# Side-chain changes in a minibinder against a DksA C4-type domain-containing protein

Target, a DksA C4-type domain-containing protein from unclassified Caudoviricetes (possibly one domain of it): MKAKEAAATGKPNSVTKELIASRIVETQYKVTEVFGKRFMHCYIMMDNGFVQVGKPSVCVDDDNFNQEDGELISFENAVEELWKLEAYRMMSDNHSEPYAPTTLINDENSEAQGLTKALVKCCKCGSDNLRSEEDLARMAMVTGCLDCGALQE

Starting 63-residue minibinder: PPPPPDPRSATRTYIYRLAFRHLRKLLKKARKKGDPAAPREIRLLQLIIAEAFRKRNRDDWQN

Backbone model:
Amino acid sequence: MKAKEAAATGKPNSVTKELIASRIVETQYKVTEVFGKRFMHCYIMMDNGFVQVGKPSVCVDDDNFNQEDGELISFENAVEELWKLEAYRMMSDNHSEPYAPTTLINDENSEAQGLTKALVKCCKCGSDNLRSEEDLARMAMVTGCLDCGALQE
Amino acid sequence: PPPPPDPRSATRTYIYRLAFRHLRKLLKKARKKGDPAAPREIRLLQLIIAEAFRKRNRDDWQN
């Protein structure tokens, strides 16, 4: 995915208008009057349920108010907030690579029970389906893949 | 009396309004049809138009 996307855009892992457009589900507008002036806010629903509101569109001279112009300005004001959000989201997604907890890695006294099975993958096939058994002849735990049979030693 | 509006400027502003309105209608139709790709393309055009409109009309708005 990342390599194919990079070839298409020329810049891997960047926030683009295309990305932001893909995350917007719906917009709604609300107009309020404060101090005799019309304030319009655009609310953007994102594809994960997050709702973003932007700065209101407010004419310098309220006599120049136009509903559609206010919608255009308030929409852009709300979209402006999405760039930082999408950058953070992208960084969070890219950081989700497997991370072995230090406690589990450094706890050689831990029996290789189901916990070990949940945290490691087969070195041969990448399966999560591992089983650890005590090997009395070696005085050690032995881990094998239930899908491909490979020993993890 | 104030000078008449620049016809090209007024025409461009009107075009932005029309485009945004029509893209909203097209978005609604594309979603009803369940088109998997059209909504994101329509949104992209809305982003482009809104950005250009705000840049063009920045002095008319407080925010």
């Amino acid at each position: 995915m990342k390599a194919k996307e990079a070839a298409a855009t020329g810049k891997p892992n960047s926030v683009t208008k295309e990305l932001i457009a893909s995350r917007i589900v719906e917009t709604q507008y609300k107009v309020t009057e404060v101090f005799g002036k019309r304030f319009m806010h655009c609310y953007i629903m994102m594809d994960n349920g997050f709702v973003q509101v932007g700065k209101p569109s407010v004419c310098v001279d309220d006599d120049n108010f136009n509903q559609e112009d206010g919608e255009l300005i308030s929409f852009e004001n709300a979209v402006e907030e999405l760039w930082k959000l999408e950058a953070y989201r992208m960084m969070s997604d890219n950081h989700s690579e497997p991370y072995a907890p230090t406690t589990l890695i450094n706890d050689e006294n831990s029996e290789a029970q189901g916990l070990t099975k949940a945290l490691v993958k087969c070195c041969k096939c990448g399966s999560d389906n591992l089983r650890s058994e005590e090997d009395l002849a070696r005085m050690a735990m032995v881990t094998g893949c239930l899908d491909c049979g490979a020993l993890q030693e | 009396p104030p000078p008449p509006p620049d016809p090209r400027s007024a025409t461009r502003t009107y075009i932005y309004r029309l485009a945004f309105r029509h893209l909203r209608k097209l978005l609604k139709k594309a979603r009803k049809k369940g088109d998997p790709a059209a909504p994101r393309e329509i949104r992209l055009l809305q982003l482009i138009i809104a950005e250009a409109f705000r840049k063009r009309n920045r002095d008319d708005w407080q925010n």

The site on the target comprises helical residues within Lys17–Ser22 and the acid-rich Glu68–Glu80 stretch, nearby strand residues, and a loop at Lys55–Val60. The binder meets it with two helices and a C-terminal tail. All structures and binding effects here are computational predictions rather than laboratory measurements.

Each step modifies the reference, meaning the best design so far. Residues belong to the binder unless assigned to the target.

## Step 1. I49L/D60F

In helix 2, Ile49 grazes target Leu72, and Asp60 forms a backbone hydrogen bond with target Val60. The pair is a predicted loss for binding and is dropped. Leu49 sits more firmly against Leu72 and Phe60 keeps the bond, but Ile48 leaves target Lys17. These contacts do not clearly explain the decline.

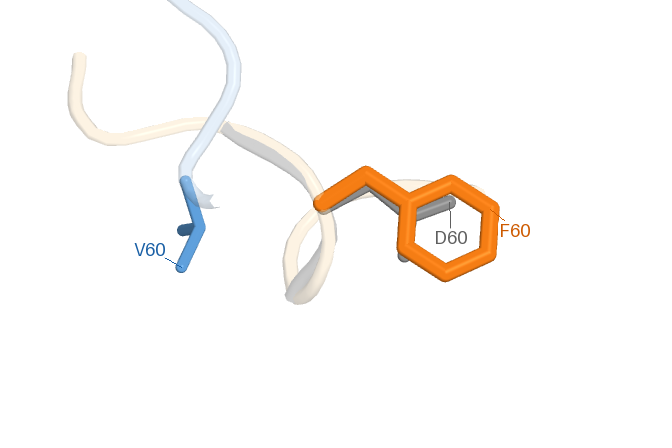
D60F beside target Val60, with old side chains gray, new ones orange and target residues blue throughout the close-ups. Dashes in these pictures mark polar contacts in a single prediction; only those that persist from model to model count as bonds in the text.

## Step 2. R24H/Q62F

Arg24 in helix 1 forms a salt bridge with target Glu71, while Gln62 in the tail hydrogen-bonds to target Lys37 and lies along target Val58 and Val60. The computed outcome is a steep decline. His24 makes no lasting contact, and Phe62 adds target Cys59 but gives up Lys37. Extra nonpolar contact apparently cannot replace the polar links.

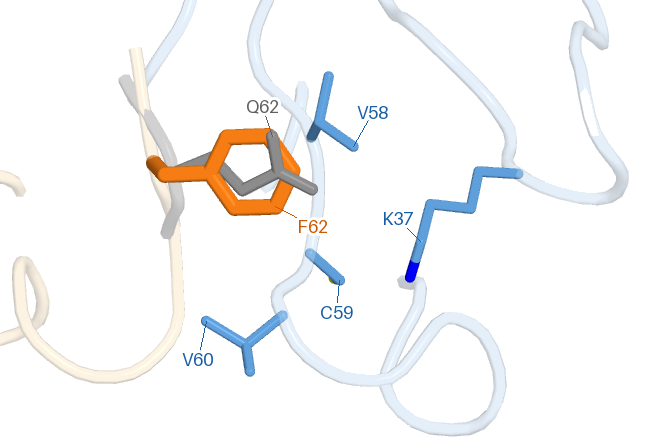
Q62F with target Lys37, Val58, Cys59 and Val60.

## Step 3. Y16I/R17L/W61H

Tyr16 brushes target Leu72, and Arg17 pairs with target Asp69. Trp61 lies between target Ser57–Cys59 and target Asp69, Gly70 and Ile73. Predicted binding is far lower, and the variant cannot be placed reliably. Losing both a charge pair and a broad aromatic surface is a plausible cause.

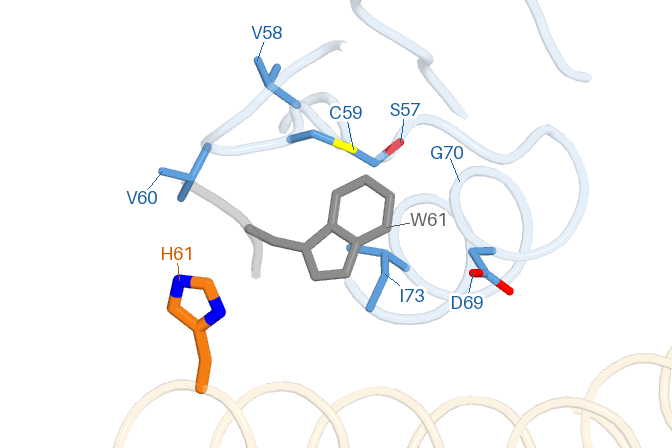
W61H, with the designs superimposed, near target Ser57–Val60, Asp69, Gly70 and Ile73.

## Step 4. R24H/I48W/I49W

Arg24 bridges to target Glu71, Ile48 rests on target Lys17, and Ile49 skims target Leu72. The variant is expected to bind much more loosely, and its position is uncertain. Adjacent tryptophans may crowd the interface, although R24H, shared with step 2, could also be responsible.

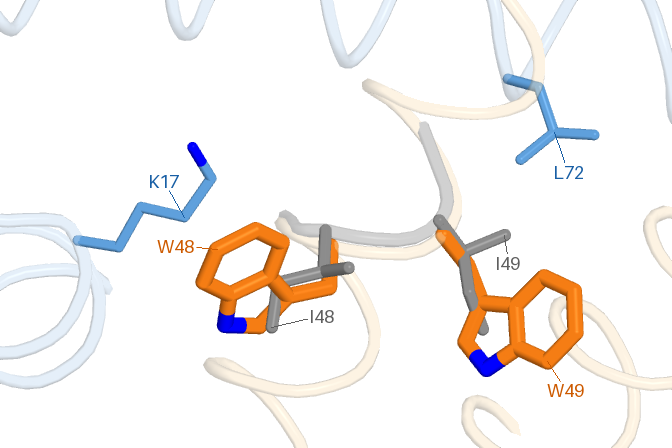
I48W/I49W near target Lys17 and Leu72.

## Step 5. R21Y/L47V/E51L

Arg21 pairs with target Glu68, and Glu51 with target Lys17. Leu47 nestles among target Lys17, Ile20, Ala21, Phe75 and Val79. The modelled complex is strongly destabilized, with no dependable binding geometry. Valine probably underfills this largely hydrophobic pocket, and the other changes remove charged partners.

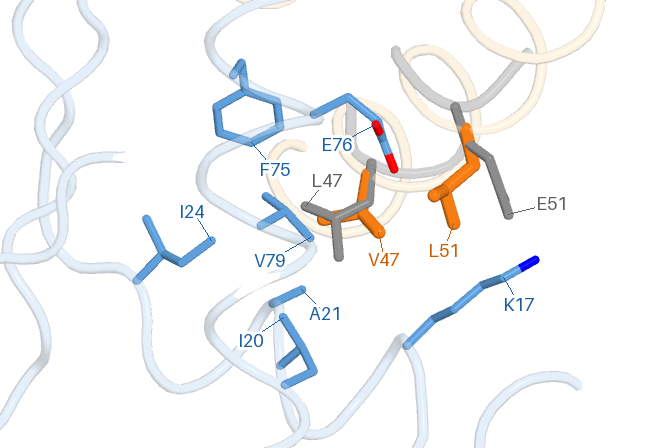
L47V/E51L among target Lys17, Ile20, Ala21, Phe75, Glu76 and Val79.

## Step 6. R17Q/D60H

Arg17 forms a salt bridge with target Asp69, and Asp60 bonds to the backbone of target Val60. The binder's predicted hold loosens sharply. Gln17 hydrogen-bonds to Asp69 and touches target Glu68, His60 retains the backbone bond, and Ile48 leaves target Lys17. A neutral amide may serve this acidic patch poorly, though R17Q is not tested alone.

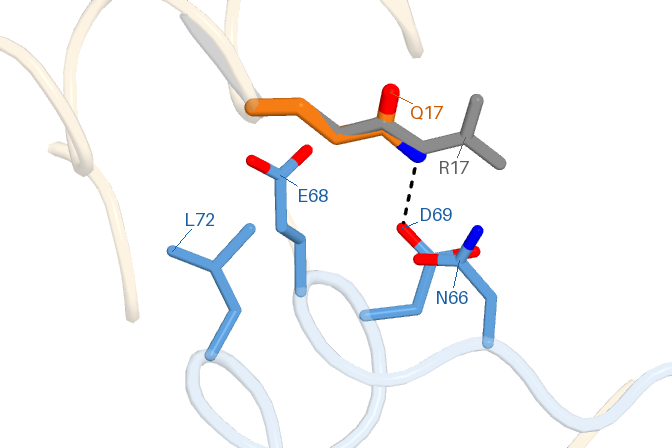
R17Q with target Asn66, Glu68, Asp69 and Leu72.

## Step 7. R40I/L44V/D59K

Along helix 2, Arg40 touches target Ser22, Leu44 lies against target Lys17 and Glu18, and Asp59 only grazes target Val60. The set is a predicted gain and becomes the reference. Each new residue keeps the same partners, and Gln46 leaves target Phe75, so the contacts offer no clear explanation. Compact side chains seem sufficient at 40 and 44.

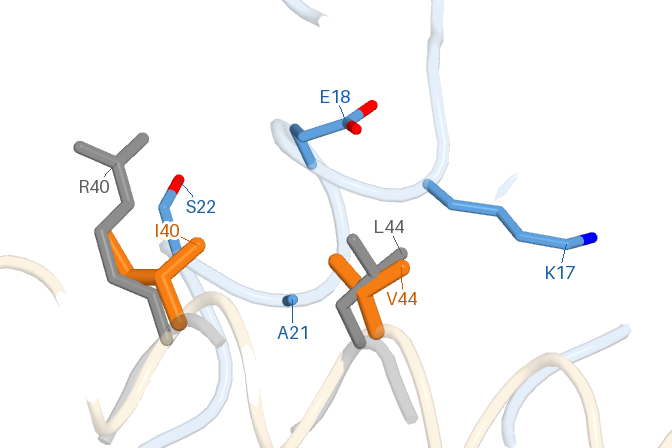
L44V/R40I against target Lys17, Glu18, Ala21 and Ser22.

## Step 8. I40L/A50K

Ile40 contacts target Ser22, and Ala50 sits close against target Phe75 and Glu76. The predicted result is a large decline, without a trustworthy placement. I40L is conservative, so the likelier cause is a long lysine forced into space suited to a methyl group, despite the acids nearby.

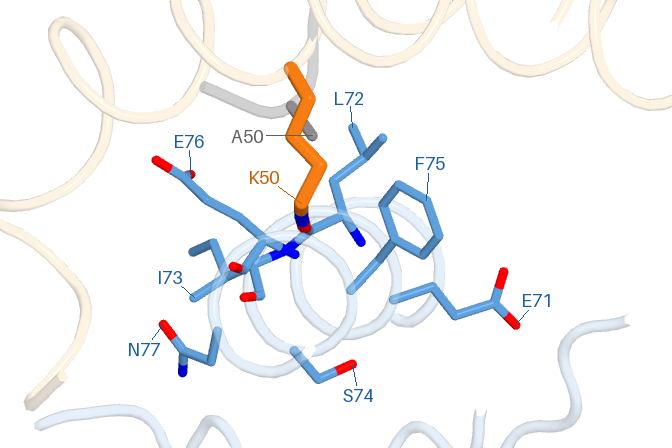
A50K beside target Glu71–Asn77.

## Step 9. F20I/R21S/L47E

Phe20 covers target Leu72 and Phe75, Arg21 pairs with target Glu68, and Leu47 fills its pocket. Computed binding is much lower, and no arrangement is well supported. Burying a carboxylate beside target Ile20, Phe75 and Val79 is probably costly, as may be the loss of the salt bridge.

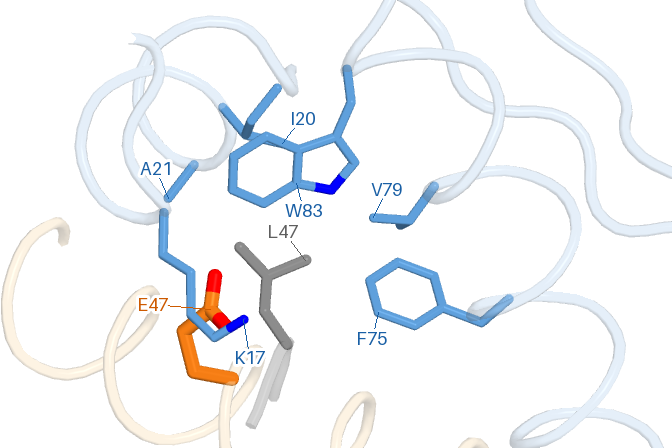
L47E, with the designs superimposed, among target Lys17, Ile20, Ala21, Phe75, Val79 and Trp83.

## Step 10. I40V/Q62E

Ile40 touches target Ser22, and Gln62 hydrogen-bonds to target Lys37. The variant is predicted to be on par with the reference, which is retained. Val40 still reaches Ser22, while Glu62 forms a salt bridge with Lys37 and keeps the backbone bond to target Val58. Either polar partner appears to satisfy the lysine.

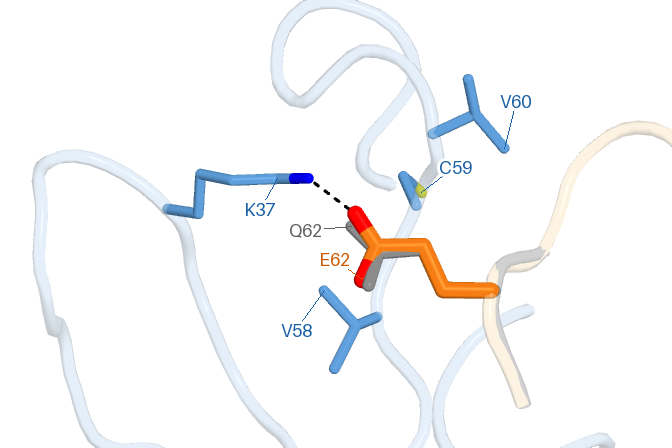
Q62E with target Lys37 and Val58–Val60.

## Step 11. F20L/E51K/F53M

Phe20 rests on target Leu72 and Phe75. Glu51 bridges to target Lys17, and Phe53 spans target Asp69, Leu72 and Ile73. The modelled complex is greatly destabilized. Leu20 loses Phe75, Met53 loses Ile73, Lys51 forfeits the bridge, and Leu47 slips from target Ile20. Charge reversal and thinner packing may both contribute.

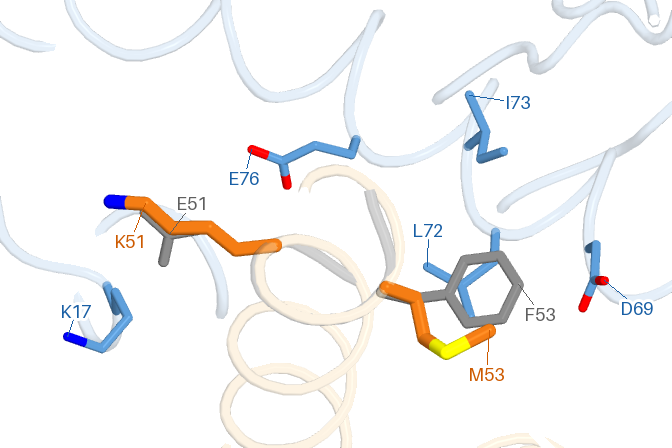
F53M/E51K near target Lys17, Asp69, Leu72, Ile73 and Glu76.

## Step 12. R24K/R43V/L47E

Arg24 pairs with target Glu71, Arg43 lies over target Ala21 and Ile24, and Leu47 occupies the neighboring pocket. The predicted hold weakens severely, leaving the binder's location unresolved. As in step 9, charge in the pocket is the main suspect, though both arginines are also replaced.

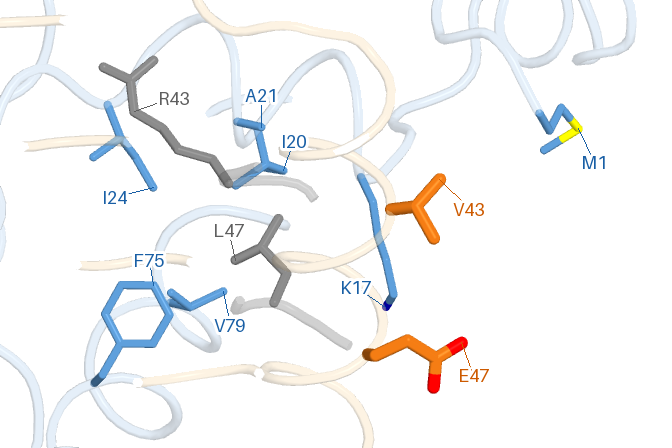
L47E/R43V, with the designs superimposed, near target Lys17, Ile20, Ala21, Ile24, Phe75 and Val79.

## Step 13. P4Q/P39T

Neither Pro4, near the N-terminus, nor Pro39, in helix 2, touches the target consistently. The pair is a computed gain and is carried forward. The new residues also stay clear, but Arg17 gains a hydrogen bond to target Asn66, Phe20 reaches target Glu71, and Gln62 leaves target Val60. Any benefit is presumably indirect, perhaps from a helix freed of proline.

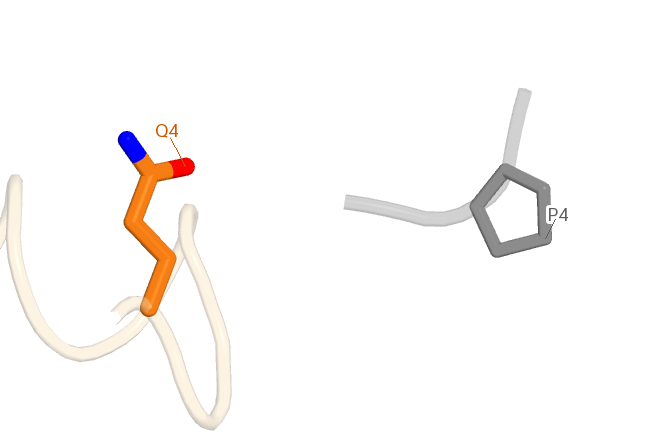
P4Q, with the designs superimposed and no target residue close enough to draw.

## Step 14. F20L/K55Q/D60F

Phe20 contacts target Glu71, Leu72 and Phe75. Lys55 has no stable partner, and Asp60 bonds to the backbone of target Val60. Essentially no change in binding is predicted, so the reference stays. Leu20 lies against target Glu68 and Leu72, Gln55 remains free, and Phe60 preserves the bond. An aromatic ring at 20 thus seems dispensable.

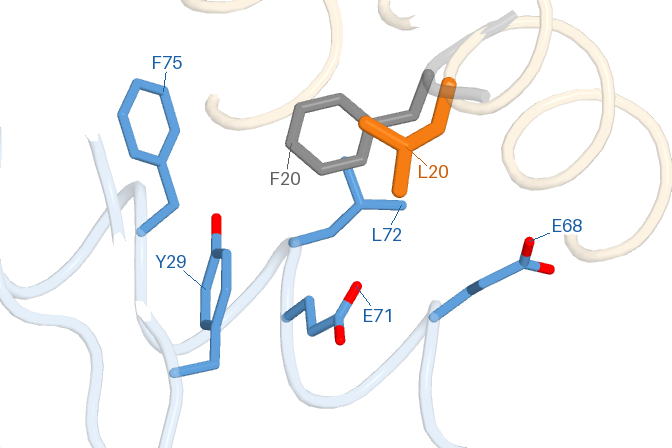
F20L among target Tyr29, Glu68, Glu71, Leu72 and Phe75.

## Step 15. R31K/V44Q/R54F

Arg31 hydrogen-bonds to the backbone of target Val25, and Val44 touches target Lys17 and Glu18. Arg54 bridges to target Glu76 and Glu80 and hydrogen-bonds to target Asn77. Predicted binding is lower. Lys31 keeps its bond, and Gln44 trades Lys17 for a hydrogen bond to the Glu18 backbone. Phe54 still contacts target Ile73 and Glu76 but abandons the polar network, the likeliest cost.

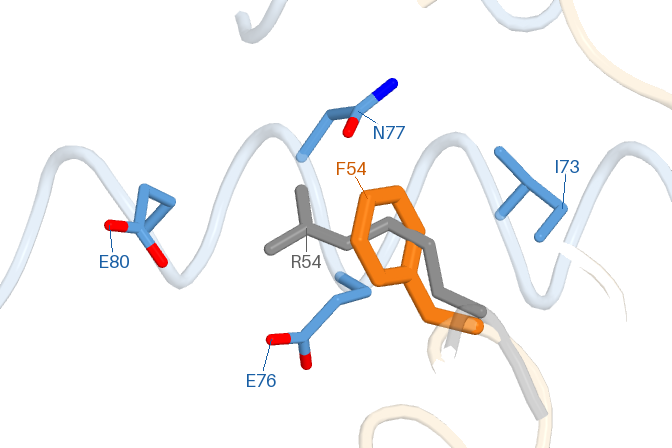
R54F with target Ile73, Glu76, Asn77 and Glu80.

## Step 16. D6T/F20L/I42V

Asp6 and Ile42 have no persistent target contact, while Phe20 meets target Glu71, Leu72 and Phe75. The variant is expected to bind more tightly and becomes the reference. Thr6 and Val42 remain off the interface, Leu20 contacts target Glu68 and Leu72, and Arg21 settles against Glu68. The same rearrangement accompanies no gain in step 14, so it does not by itself explain this one.

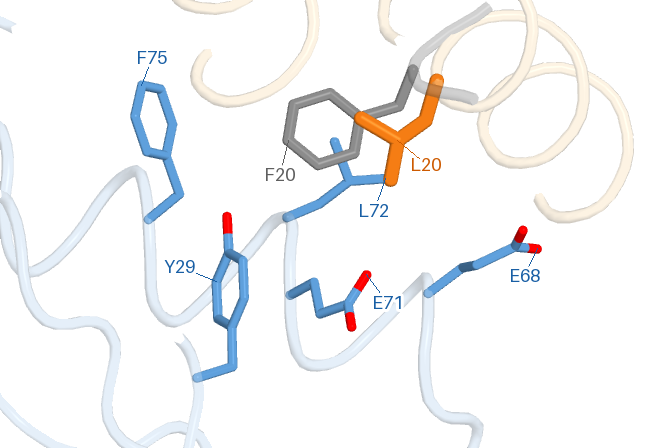
F20L beside target Tyr29, Glu68, Glu71, Leu72 and Phe75.

## Step 17. P7G/R43L/I48D

Pro7 is clear of the target. Arg43 covers target Ala21 and Ile24 and bonds to the backbone of target Val25, while Ile48 touches target Lys17. The modelled complex is about as stable as before, and the changes are not kept. Gly7 stays free, Leu43 retains the packing without the bond, and Asp48 forms a salt bridge with Lys17. Gains and losses may cancel.

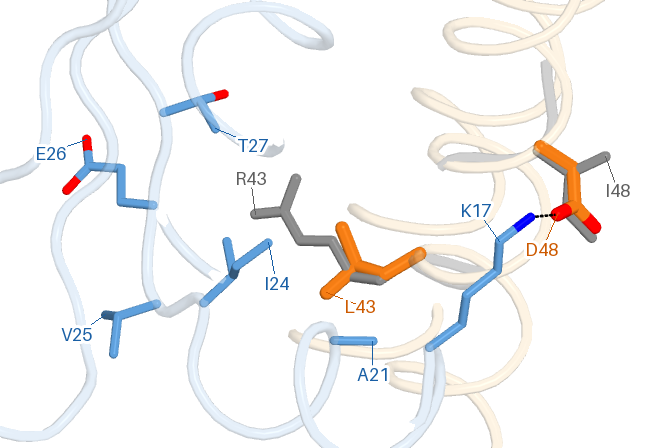
R43L/I48D near target Lys17, Ala21, Ile24 and Val25.

## Step 18. E51L/K59D/W61F

Glu51 pairs with target Lys17 while lying near the like-charged target Glu76. Lys59 skims target Val60, and Trp61 spans the target's loop and adjacent helix. The predicted hold loosens. Leu51 loses the bridge, Asp59 remains peripheral, and Phe61 reaches only target Cys59 and Ile73. Relieving repulsion apparently does not offset the lost pairing and smaller ring.

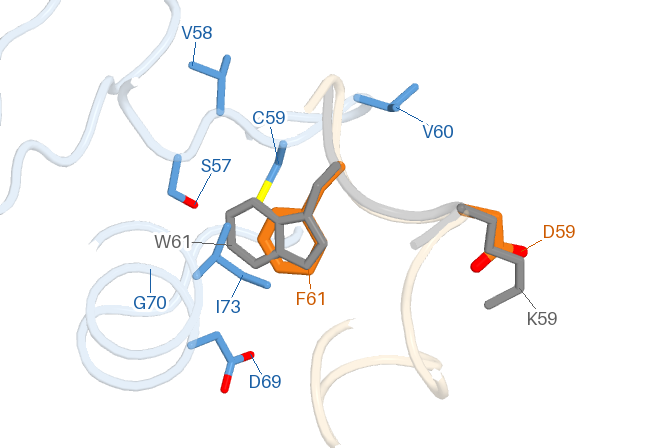
W61F/K59D with target Ser57–Val60, Asp69, Gly70 and Ile73.

## Step 19. L20P/R21M/R54E

Leu20 contacts target Glu68 and Leu72, Arg21 pairs with Glu68, and Arg54 engages target Glu76, Asn77 and Glu80. The set is a large predicted loss. Pro20 keeps its partners but may distort helix 1, where Met21 disengages and Arg17 leaves target Asn66 and Glu68. Glu54 loses the polar network and is probably repelled by the surrounding acids.

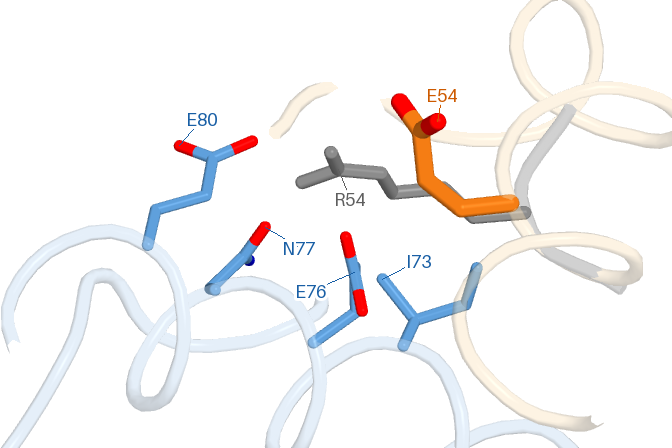
R54E facing target Ile73, Glu76, Asn77 and Glu80.

## Final design and what the target favors

The best design is that of step 16, carrying P4Q/D6T/F20L/P39T/R40I/I42V/L44V/D59K. Its interface is modelled with confidence, and it is predicted to bind far better than the start.

Final sequence: PPPQPTPRSATRTYIYRLALRHLRKLLKKARKKGDPAATIEVRVLQLIIAEAFRKRNRKDWQN

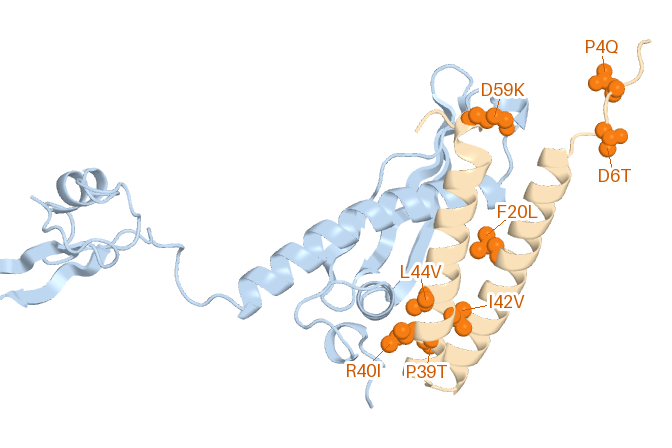
The final complex, with the target pale blue, the binder pale orange and side chains differing from the start as orange spheres.

Because changes come in groups, individual preferences are inferences. The predictions favor arginines at 17, 21, 24 and 54, facing target Asp69, Glu68, Glu71 and Glu76/Glu80 respectively, and Glu51 opposite target Lys17. They favor leucine in the pocket at 47, a small residue at 50, phenylalanine at 53 and tryptophan at 61. The tail holds the target's loop through backbone bonds at 60 and 62, with glutamine or glutamate at 62 meeting target Lys37.

Position 20 accepts leucine or phenylalanine, compact aliphatic residues suit 40 and 44, and changes away from the interface can help. The predictions argue against charge at 47, bulk at 50 or at 48 and 49 together, a smaller ring at 61, proline at 20, and removing the arginines that face the target's acidic surface.